The target is HypA from Methylococcales, a maturation factor that helps deliver nickel to hydrogenases. Its binding site combines one face of a helix, a neighboring strand and the C-terminal tail.

Target sequence: MHELSLCEDLLDQVKNLARQHQATKVASITVKIGVLSGVEPLLLQSAFEINRVDTIADGAVLIIERQAAQIVCEQCGIESEVPANRLYCPVCQSRDTRLTAGSEMILERLELDTLA

The binder is a 122-residue nanobody, starting as: QVQLVESGGGLVQPGGSLRLSCAASGFTDGITSMGWYRQAPGKQRELVARFYRSGSTDYADSVKGRFTISGDNAKNTVYLQMNSLKPEDTAVYYCNAEERLPGEHTLSLLYWGQGTQVTVSS

Structure prediction before any mutation:
Amino acid sequence: MHELSLCEDLLDQVKNLARQHQATKVASITVKIGVLSGVEPLLLQSAFEINRVDTIADGAVLIIERQAAQIVCEQCGIESEVPANRLYCPVCQSRDTRLTAGSEMILERLELDTLA
Amino acid sequence: QVQLVESGGGLVQPGGSLRLSCAASGFTDGITSMGWYRQAPGKQRELVARFYRSGSTDYADSVKGRFTISGDNAKNTVYLQMNSLKPEDTAVYYCNAEERLPGEHTLSLLYWGQGTQVTVSS
Repeated sequence: MHELSLCEDLLDQVKNLARQHQATKVASITVKIGVLSGVEPLLLQSAFEINRVDTIADGAVLIIERQAAQIVCEQCGIESEVPANRLYCPVCQSRDTRLTAGSEMILERLELDTLA
Repeated sequence: QVQLVESGGGLVQPGGSLRLSCAASGFTDGITSMGWYRQAPGKQRELVARFYRSGSTDYADSVKGRFTISGDNAKNTVYLQMNSLKPEDTAVYYCNAEERLPGEHTLSLLYWGQGTQVTVSS
């Protein structure tokens, strides 16, 4: 399952960061999931419940935020938030646009417990 | 690696004052703000005050006018002056620091202290 693989990669990143910062526990993990990423939040949450066991993140809450599709218009230069099924510039109606957000899963925030 | 050391809690009568301190040590270059949260028994942890490296501050409505947060960026230390204390202020007060890591996507790391007890009772 795609979400299982993504969760393994996420937890590897979290464990490495926690180790580098000498954390004793991860309290929360916040990710942004792009509407065009193909990642299903409920499946990711289920994968997390499985993969967190016996890790530094075992007590952590996974917080998922949705990221809307964002484009930059190559004709007028304006950045816009757009529906996932219509990647046209809403200002000038050009189809000549480049996606700038909404296609990825991004690790945004970690809450870490450290030695006192 | 960021380590937080809190001090200044204790027992005080209503109307009294306390001053809390929190010093950050370790690799503190990326710290952009520090602040205080509190948690009373049976309640959720709530923001009390936050100090930004820019000098800006935020306060919870319940403490405005009574509490003052200040910071010493050179020492990576924040202070919370708590005046006109009320029994409702009784809680464990937790220091918190935010570090921002640069990169393609900015990542925030949040660190918590172990907490210091403040008790306001007659």

In the starting complex, the binder's CDR3 loop pairs backbone to backbone with target Glu108, Leu110 and Leu112, while its side chains reach Leu17 and His21 on the target helix. Numbering is sequential along each chain and follows no antibody scheme. All structures here are computed models, and all binding outcomes are predictions drawn from them, not measurements.

## Round 1: position 105

With histidine 105 changed to serine, the binder likely ranks far below the parent sequence, meaning the best design so far. Binder His105 hydrogen-bonds to target Glu104 and rests against target Ile106. Serine is probably too short to do either, and the variant has no reliable docked position.

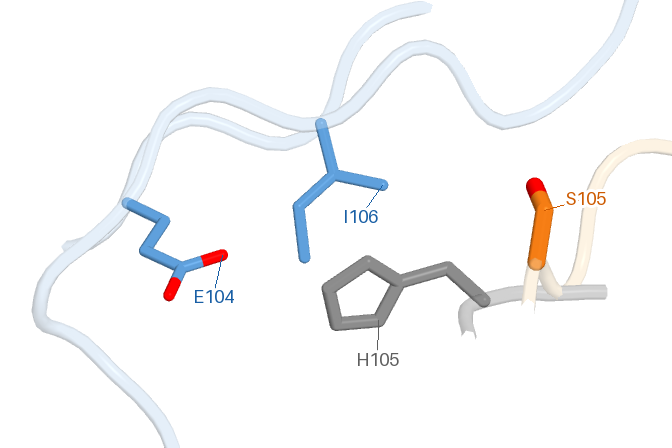
Histidine 105 (gray) to serine (orange), with target Glu104 and Ile106 in blue. Throughout, dashed lines are the polar contacts of just the one model drawn; the text follows the consensus of the predictions, so the two can differ.

## Round 2: position 109

Changing leucine 109 to aspartate produces much looser predicted binding than the parent sequence. Binder Leu109 nestles among target His21, Leu110 and Leu112. The variant cannot be placed with confidence, plausibly because burying a charge in this largely nonpolar patch is costly.

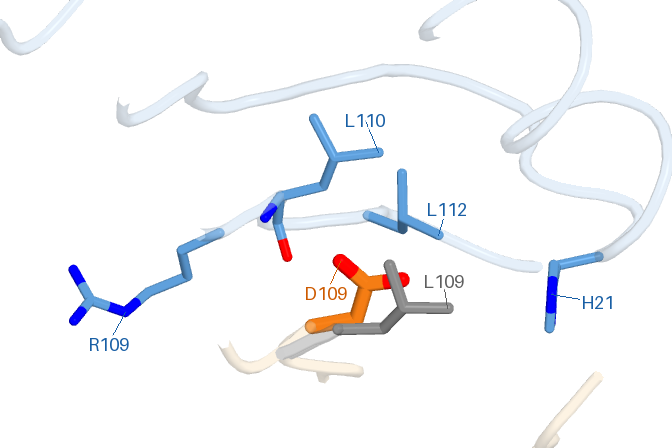
Leucine 109 to aspartate, overlaid on the earlier pose near target His21, Leu110 and Leu112.

## Round 3: position 107

The leucine 107 to tyrosine mutant looks like a step backward in the models. Tyrosine still touches target Leu17 and Leu107 but gives up target Glu108 and Arg109, and binder His105 loses both its partners. The larger ring may displace this end of the loop.

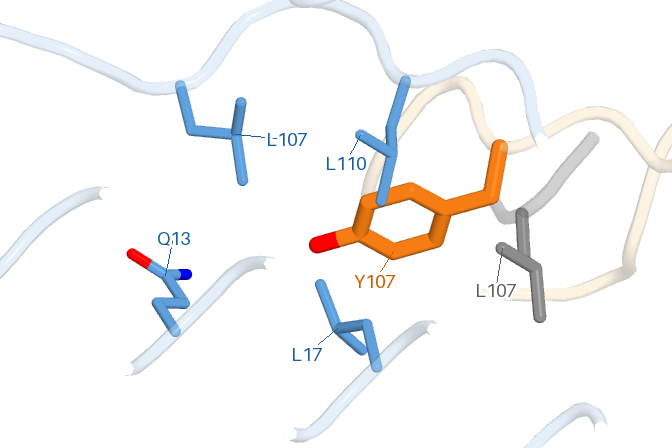
Leucine 107 to tyrosine in the new pose, near target Leu17 and Leu107.

## Round 4: positions 105, 107 and 109

A variant combining histidine 105 to lysine, leucine 107 to valine and leucine 109 to alanine is compared with the parent sequence, and its predicted binding is far worse. No dependable complex emerges. Shrinking both leucines probably removes nonpolar packing, but the changes cannot be judged separately here.

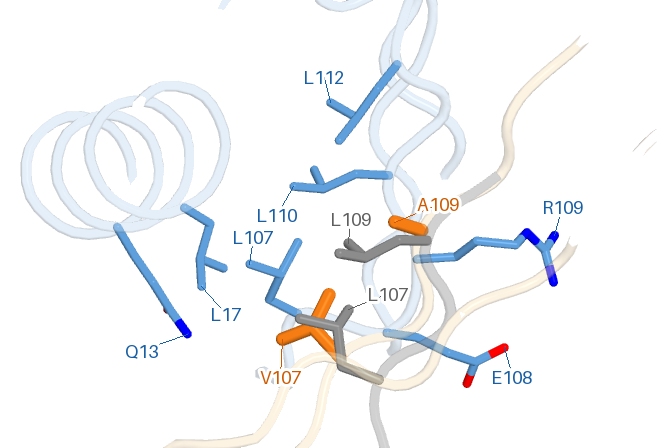
Leucine 107 to valine and leucine 109 to alanine, near target Leu17, Leu107, Leu110 and Leu112.

## Round 5: position 109

With leucine 109 changed to serine, the binder is expected to grip the target far worse. Its placement is again uncertain. Serine is neutral, which suggests that losing nonpolar contact with target Leu110 and its neighbors is damaging even without an added charge.

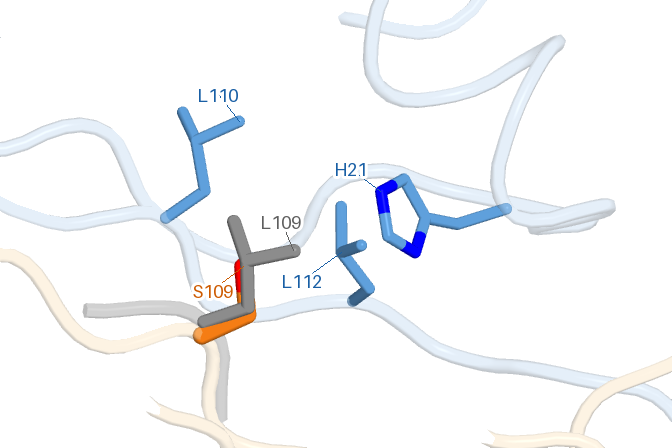
Leucine 109 to serine, overlaid on the earlier pose near target His21, Leu110 and Leu112.

## Round 6: position 111

The predicted effect of tyrosine 111 to glycine is much weaker binding. Binder Tyr111 hydrogen-bonds to target His21 and lies against target Leu112 and Thr114. Glycine removes the ring and may loosen the backbone, though the model is too uncertain to tell which matters.

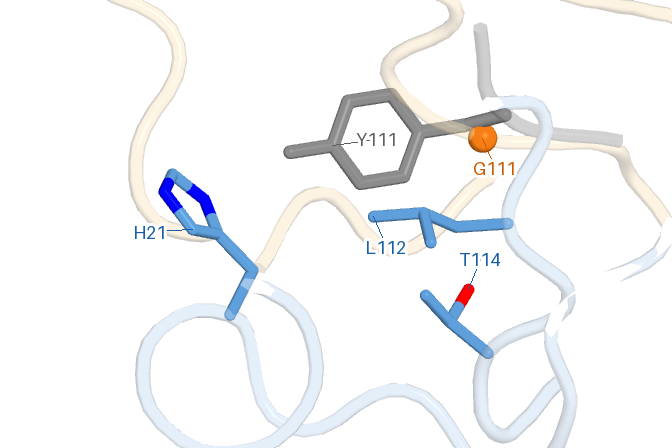
Tyrosine 111 to glycine, overlaid on the earlier pose near target His21, Leu112 and Thr114.

## Round 7: position 108

With serine 108 changed to glutamine, the binder likely ranks above the parent sequence. The backbone bonds to target Glu108 and Leu110 persist, and the longer side chain adds a hydrogen bond to target Arg109. Binder Trp112 also gains one to target Glu111. A neutral amide seems a good partner for the arginine, and Gln108 is carried forward.

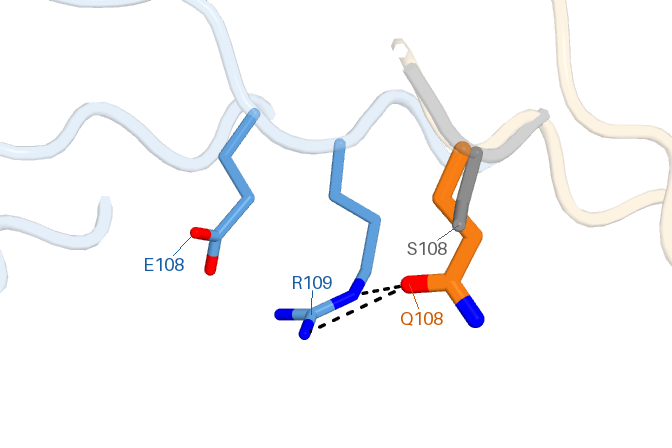
Serine 108 to glutamine, beside target Glu108 and Arg109.

## Round 8: position 108

Changing glutamine 108 to proline produces much looser modeled binding than the new parent sequence. Proline has no backbone NH to donate, and the bond to target Glu108 disappears, as does the side-chain bond to target Arg109. Binder His105 and Leu107 also lose contacts, suggesting that the strand pairing frays.

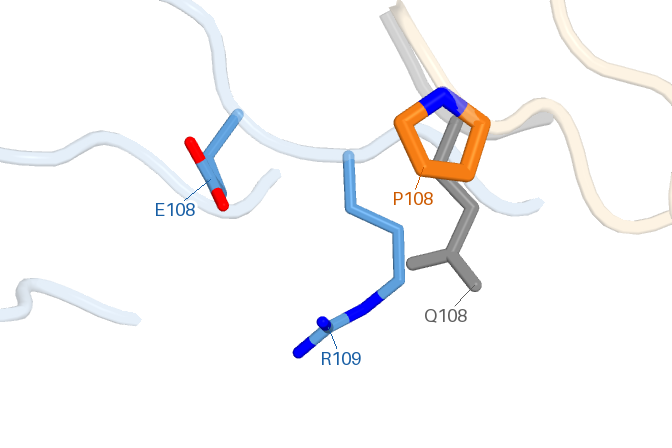
Glutamine 108 to proline, beside target Glu108 and Arg109.

## Round 9: position 109

The leucine 109 to phenylalanine mutant looks like a large step backward in the predictions. The ring keeps target His21 and Leu110 and additionally reaches target Leu17 and Leu112, so the contacts do not explain the loss. Its rigid bulk may fit poorly.

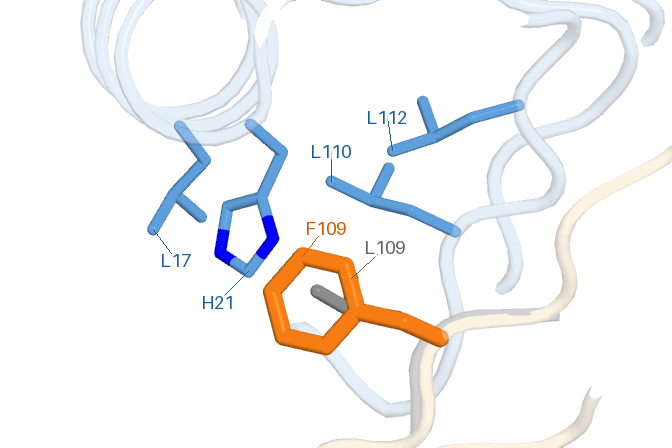
Leucine 109 to phenylalanine, among target Leu17, His21, Leu110 and Leu112.

## Round 10: position 107

Set against the parent sequence, the leucine 107 to valine variant is predicted to bind far worse. Valine retains target Leu107 but no longer reaches target Leu17, Glu108 or Arg109. Farther along, binder Trp112 loses backbone bonds to target Leu112 and Thr114, so the cost may partly reflect disturbed strand pairing.

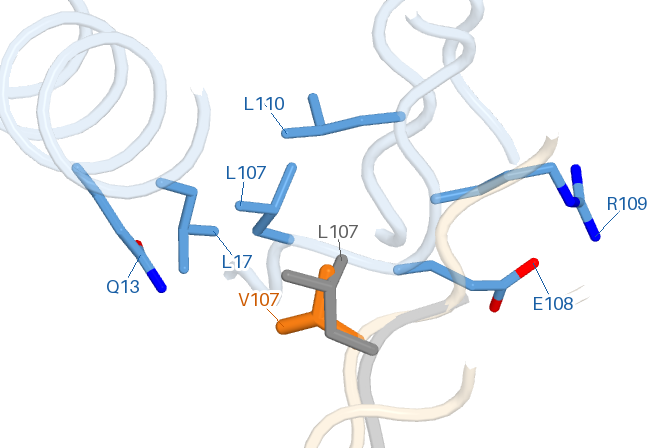
Leucine 107 to valine, near target Leu17, Leu107, Glu108 and Arg109.

## Round 11: positions 101, 107 and 109

With leucine 101 to alanine, leucine 107 to phenylalanine and leucine 109 to phenylalanine, the binder is expected to grip far worse. The three leucines normally touch the target helix, and without them no convincing pose appears. Binder Phe109 is unfavorable alone and may account for much of this.

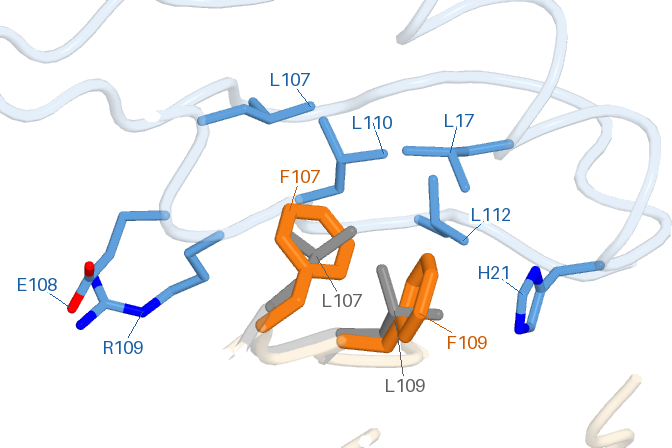
Leucines 107 and 109 to phenylalanine, near target Leu17, His21, Leu107 and Leu110.

## Round 12: position 109

The predicted effect of leucine 109 to methionine is stronger binding. The contacts offer no explanation: methionine keeps target Leu110 but loses target His21, and binder Leu107 and Trp112 each drop an interaction. A flexible nonpolar chain may simply settle with less strain. Met109 joins Gln108 in the parent sequence.

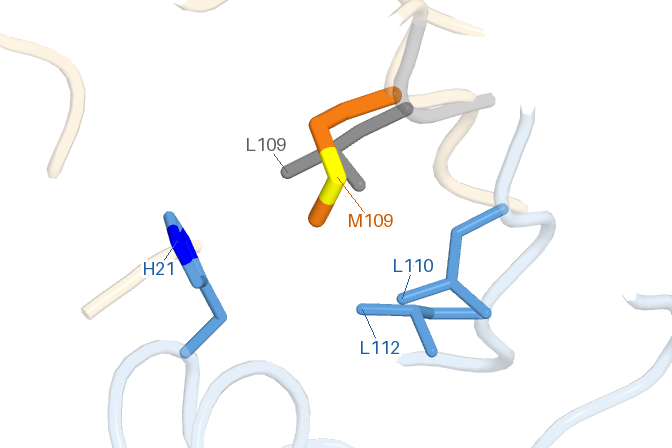
Leucine 109 to methionine, near target His21, Leu110 and Leu112.

## Round 13: positions 107, 109 and 110

With leucine 107 to isoleucine, methionine 109 back to leucine and leucine 110 to tryptophan, the binder likely ranks above the parent sequence. Binder Ile107 touches only target Leu107, while the restored leucine meets target His21, Leu110 and Leu112. Binder Trp110 keeps the backbone bonds to target Leu110 and Leu112 and lies over target Arg109 and Glu111, where a broad aromatic ring could suit the arginine.

Elsewhere, binder Gln1 gains hydrogen bonds to target Gln22 and Asp113, while binder Tyr111 leaves target His21 and binder Trp112 loses a backbone bond. No single change can take the credit, and all three are carried forward.

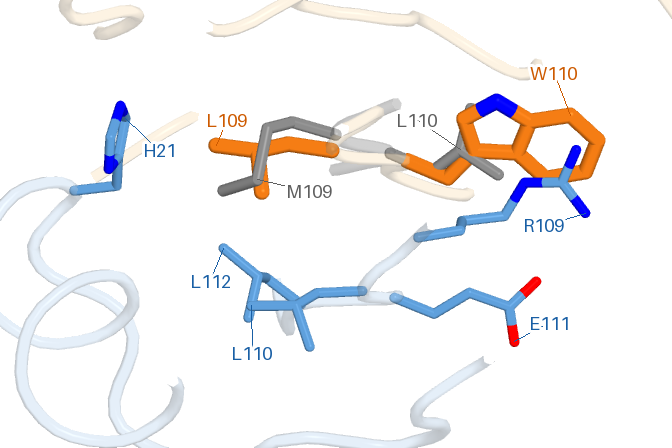
Leucine 110 to tryptophan and methionine 109 to leucine, near target His21 and Arg109 through Leu112.

## Round 14: positions 99, 108 and 110

Together, glutamate 99 to aspartate, glutamine 108 to arginine and tryptophan 110 to tyrosine produce much looser predicted binding. Binder Asp99 loses a marginal contact with target His21, and Tyr110 keeps the tryptophan's partners. Binder Arg108 replaces the hydrogen bond to target Arg109 with a nearby like charge. Repulsion is a plausible cause, though it is not tested alone.

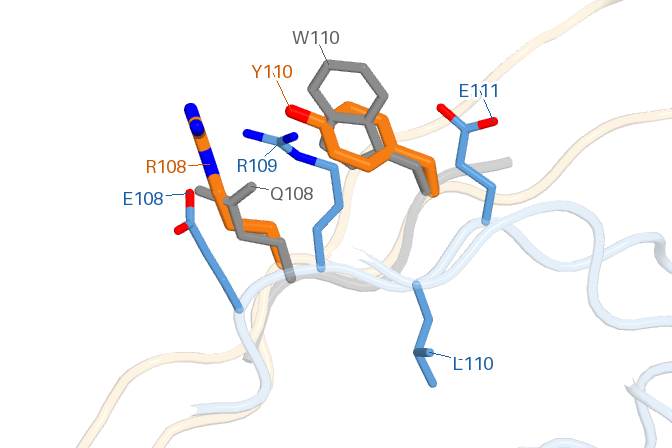
Tryptophan 110 to tyrosine and glutamine 108 to arginine, along target Glu108 through Glu111.

## Round 15: position 101

The leucine 101 to glycine mutant looks like a wash in the models. Packing against target Leu17 and His21 is lost, as are the contacts of binder His105. Perhaps in compensation, binder Glu99 bonds to target His21 and binder Ile107 reaches target Leu17 and Arg109. The parent sequence keeps its leucine.

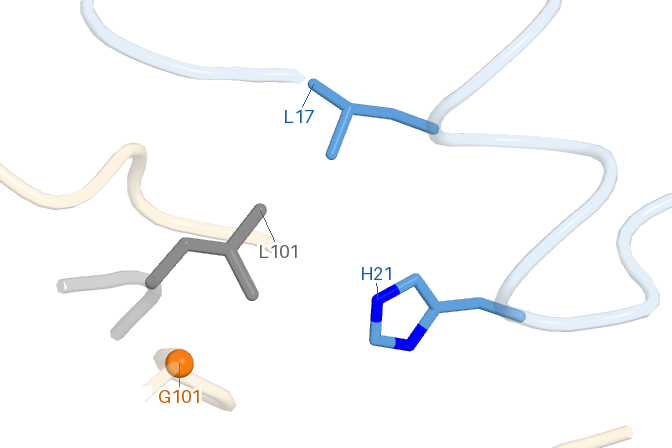
Leucine 101 to glycine, near target Leu17 and His21.

## Round 16: position 109

Compared with the parent sequence, the leucine 109 to isoleucine variant has worse computed binding. Isoleucine holds target Leu110 and Leu112 but misses target His21, and the binder's N-terminal contacts rearrange. Methionine also misses that histidine, so branching close to the backbone is the likelier problem.

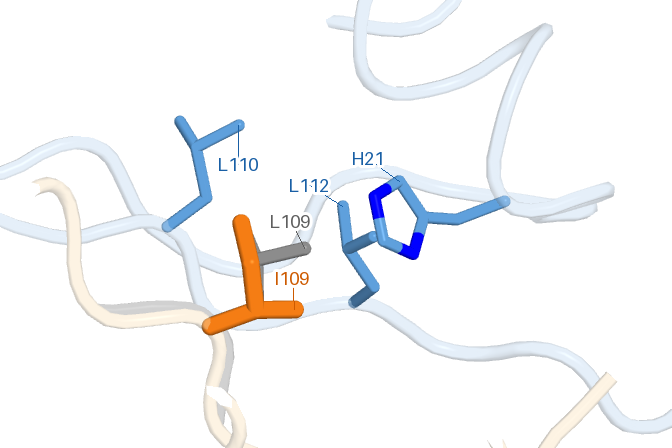
Leucine 109 to isoleucine, near target His21, Leu110 and Leu112.

## Round 17: position 108

With glutamine 108 changed to glycine, the binder is predicted to grip far worse. The backbone bonds survive, but both the packing and the hydrogen bond with target Arg109 vanish, and some contacts with the target tail are lost. Backbone pairing alone appears insufficient, and glycine's flexibility may add to the cost.

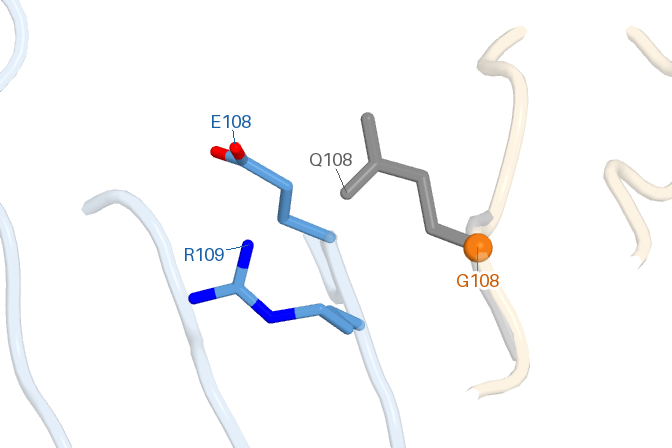
Glutamine 108 to glycine, beside target Glu108 and Arg109.

## Round 18: position 101

The expected effect of leucine 101 to phenylalanine is that binding gets neither stronger nor weaker. The ring touches the same target residues, Leu17 and His21. Since glycine is also tolerated, this position seems to contribute little, and the change is not kept.

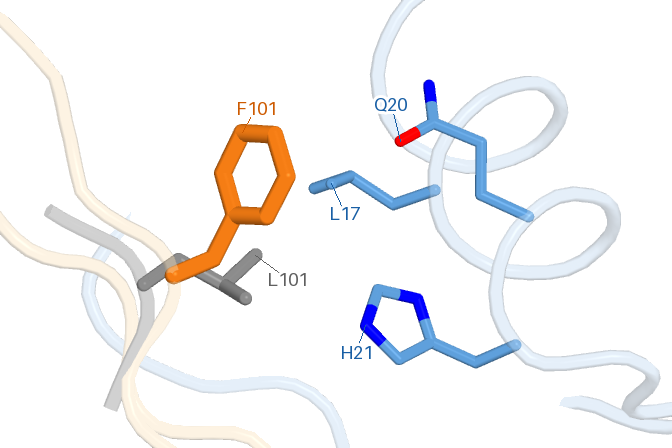
Leucine 101 to phenylalanine, near target Leu17, Gln20 and His21.

## Round 19: position 28

With threonine 28 changed to glycine in CDR1, the binder likely ranks below the parent sequence. The threonine's contact with target His21 disappears, and binder Gln1 loses interactions with target Gln22, Asp113 and Thr114. Threonine may help steady this edge of the interface, and it stays.

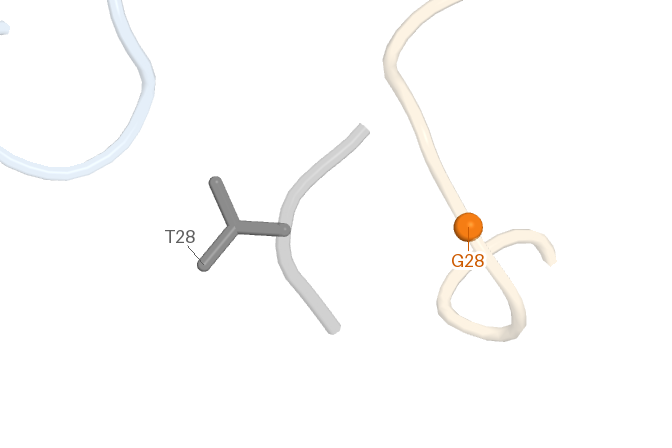
Threonine 28 to glycine in the new pose, with no target residue close enough to draw.

## The resulting design

The best design is the one from round 13, predicted to bind far better than the start. It carries leucine 107 to isoleucine, serine 108 to glutamine and leucine 110 to tryptophan.

Final sequence: QVQLVESGGGLVQPGGSLRLSCAASGFTDGITSMGWYRQAPGKQRELVARFYRSGSTDYADSVKGRFTISGDNAKNTVYLQMNSLKPEDTAVYYCNAEERLPGEHTIQLWYWGQGTQVTVSS

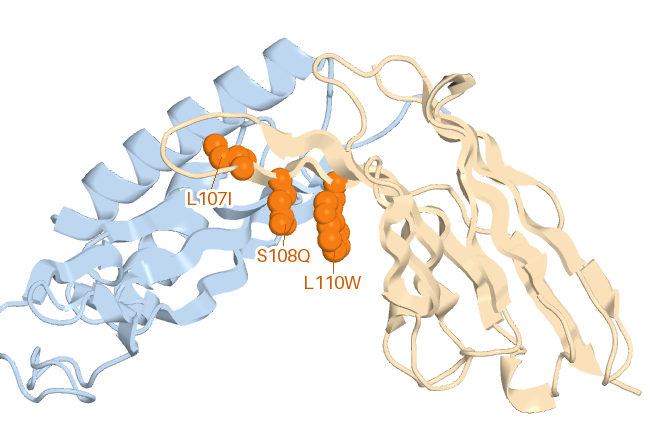
The final complex, with the target pale blue, the binder pale orange and the changed side chains as orange spheres.

The predictions favor a CDR3 that pairs with the target strand through the backbones of binder positions 108 and 110. At 108 they prefer glutamine, which can hydrogen-bond to target Arg109. At binder 109 they prefer leucine or methionine against the nonpolar patch around target Leu110. Binder Ile107 and Trp110 are supported only in combination, alongside Leu109. Binder His105, Tyr111 and Thr28 are worth keeping, while position 101 accepts both glycine and phenylalanine.

In the binder, the models argue against proline, glycine and probably positive charge at 108; small polar, acidic, aromatic or beta-branched residues at 109; and valine or tyrosine at 107.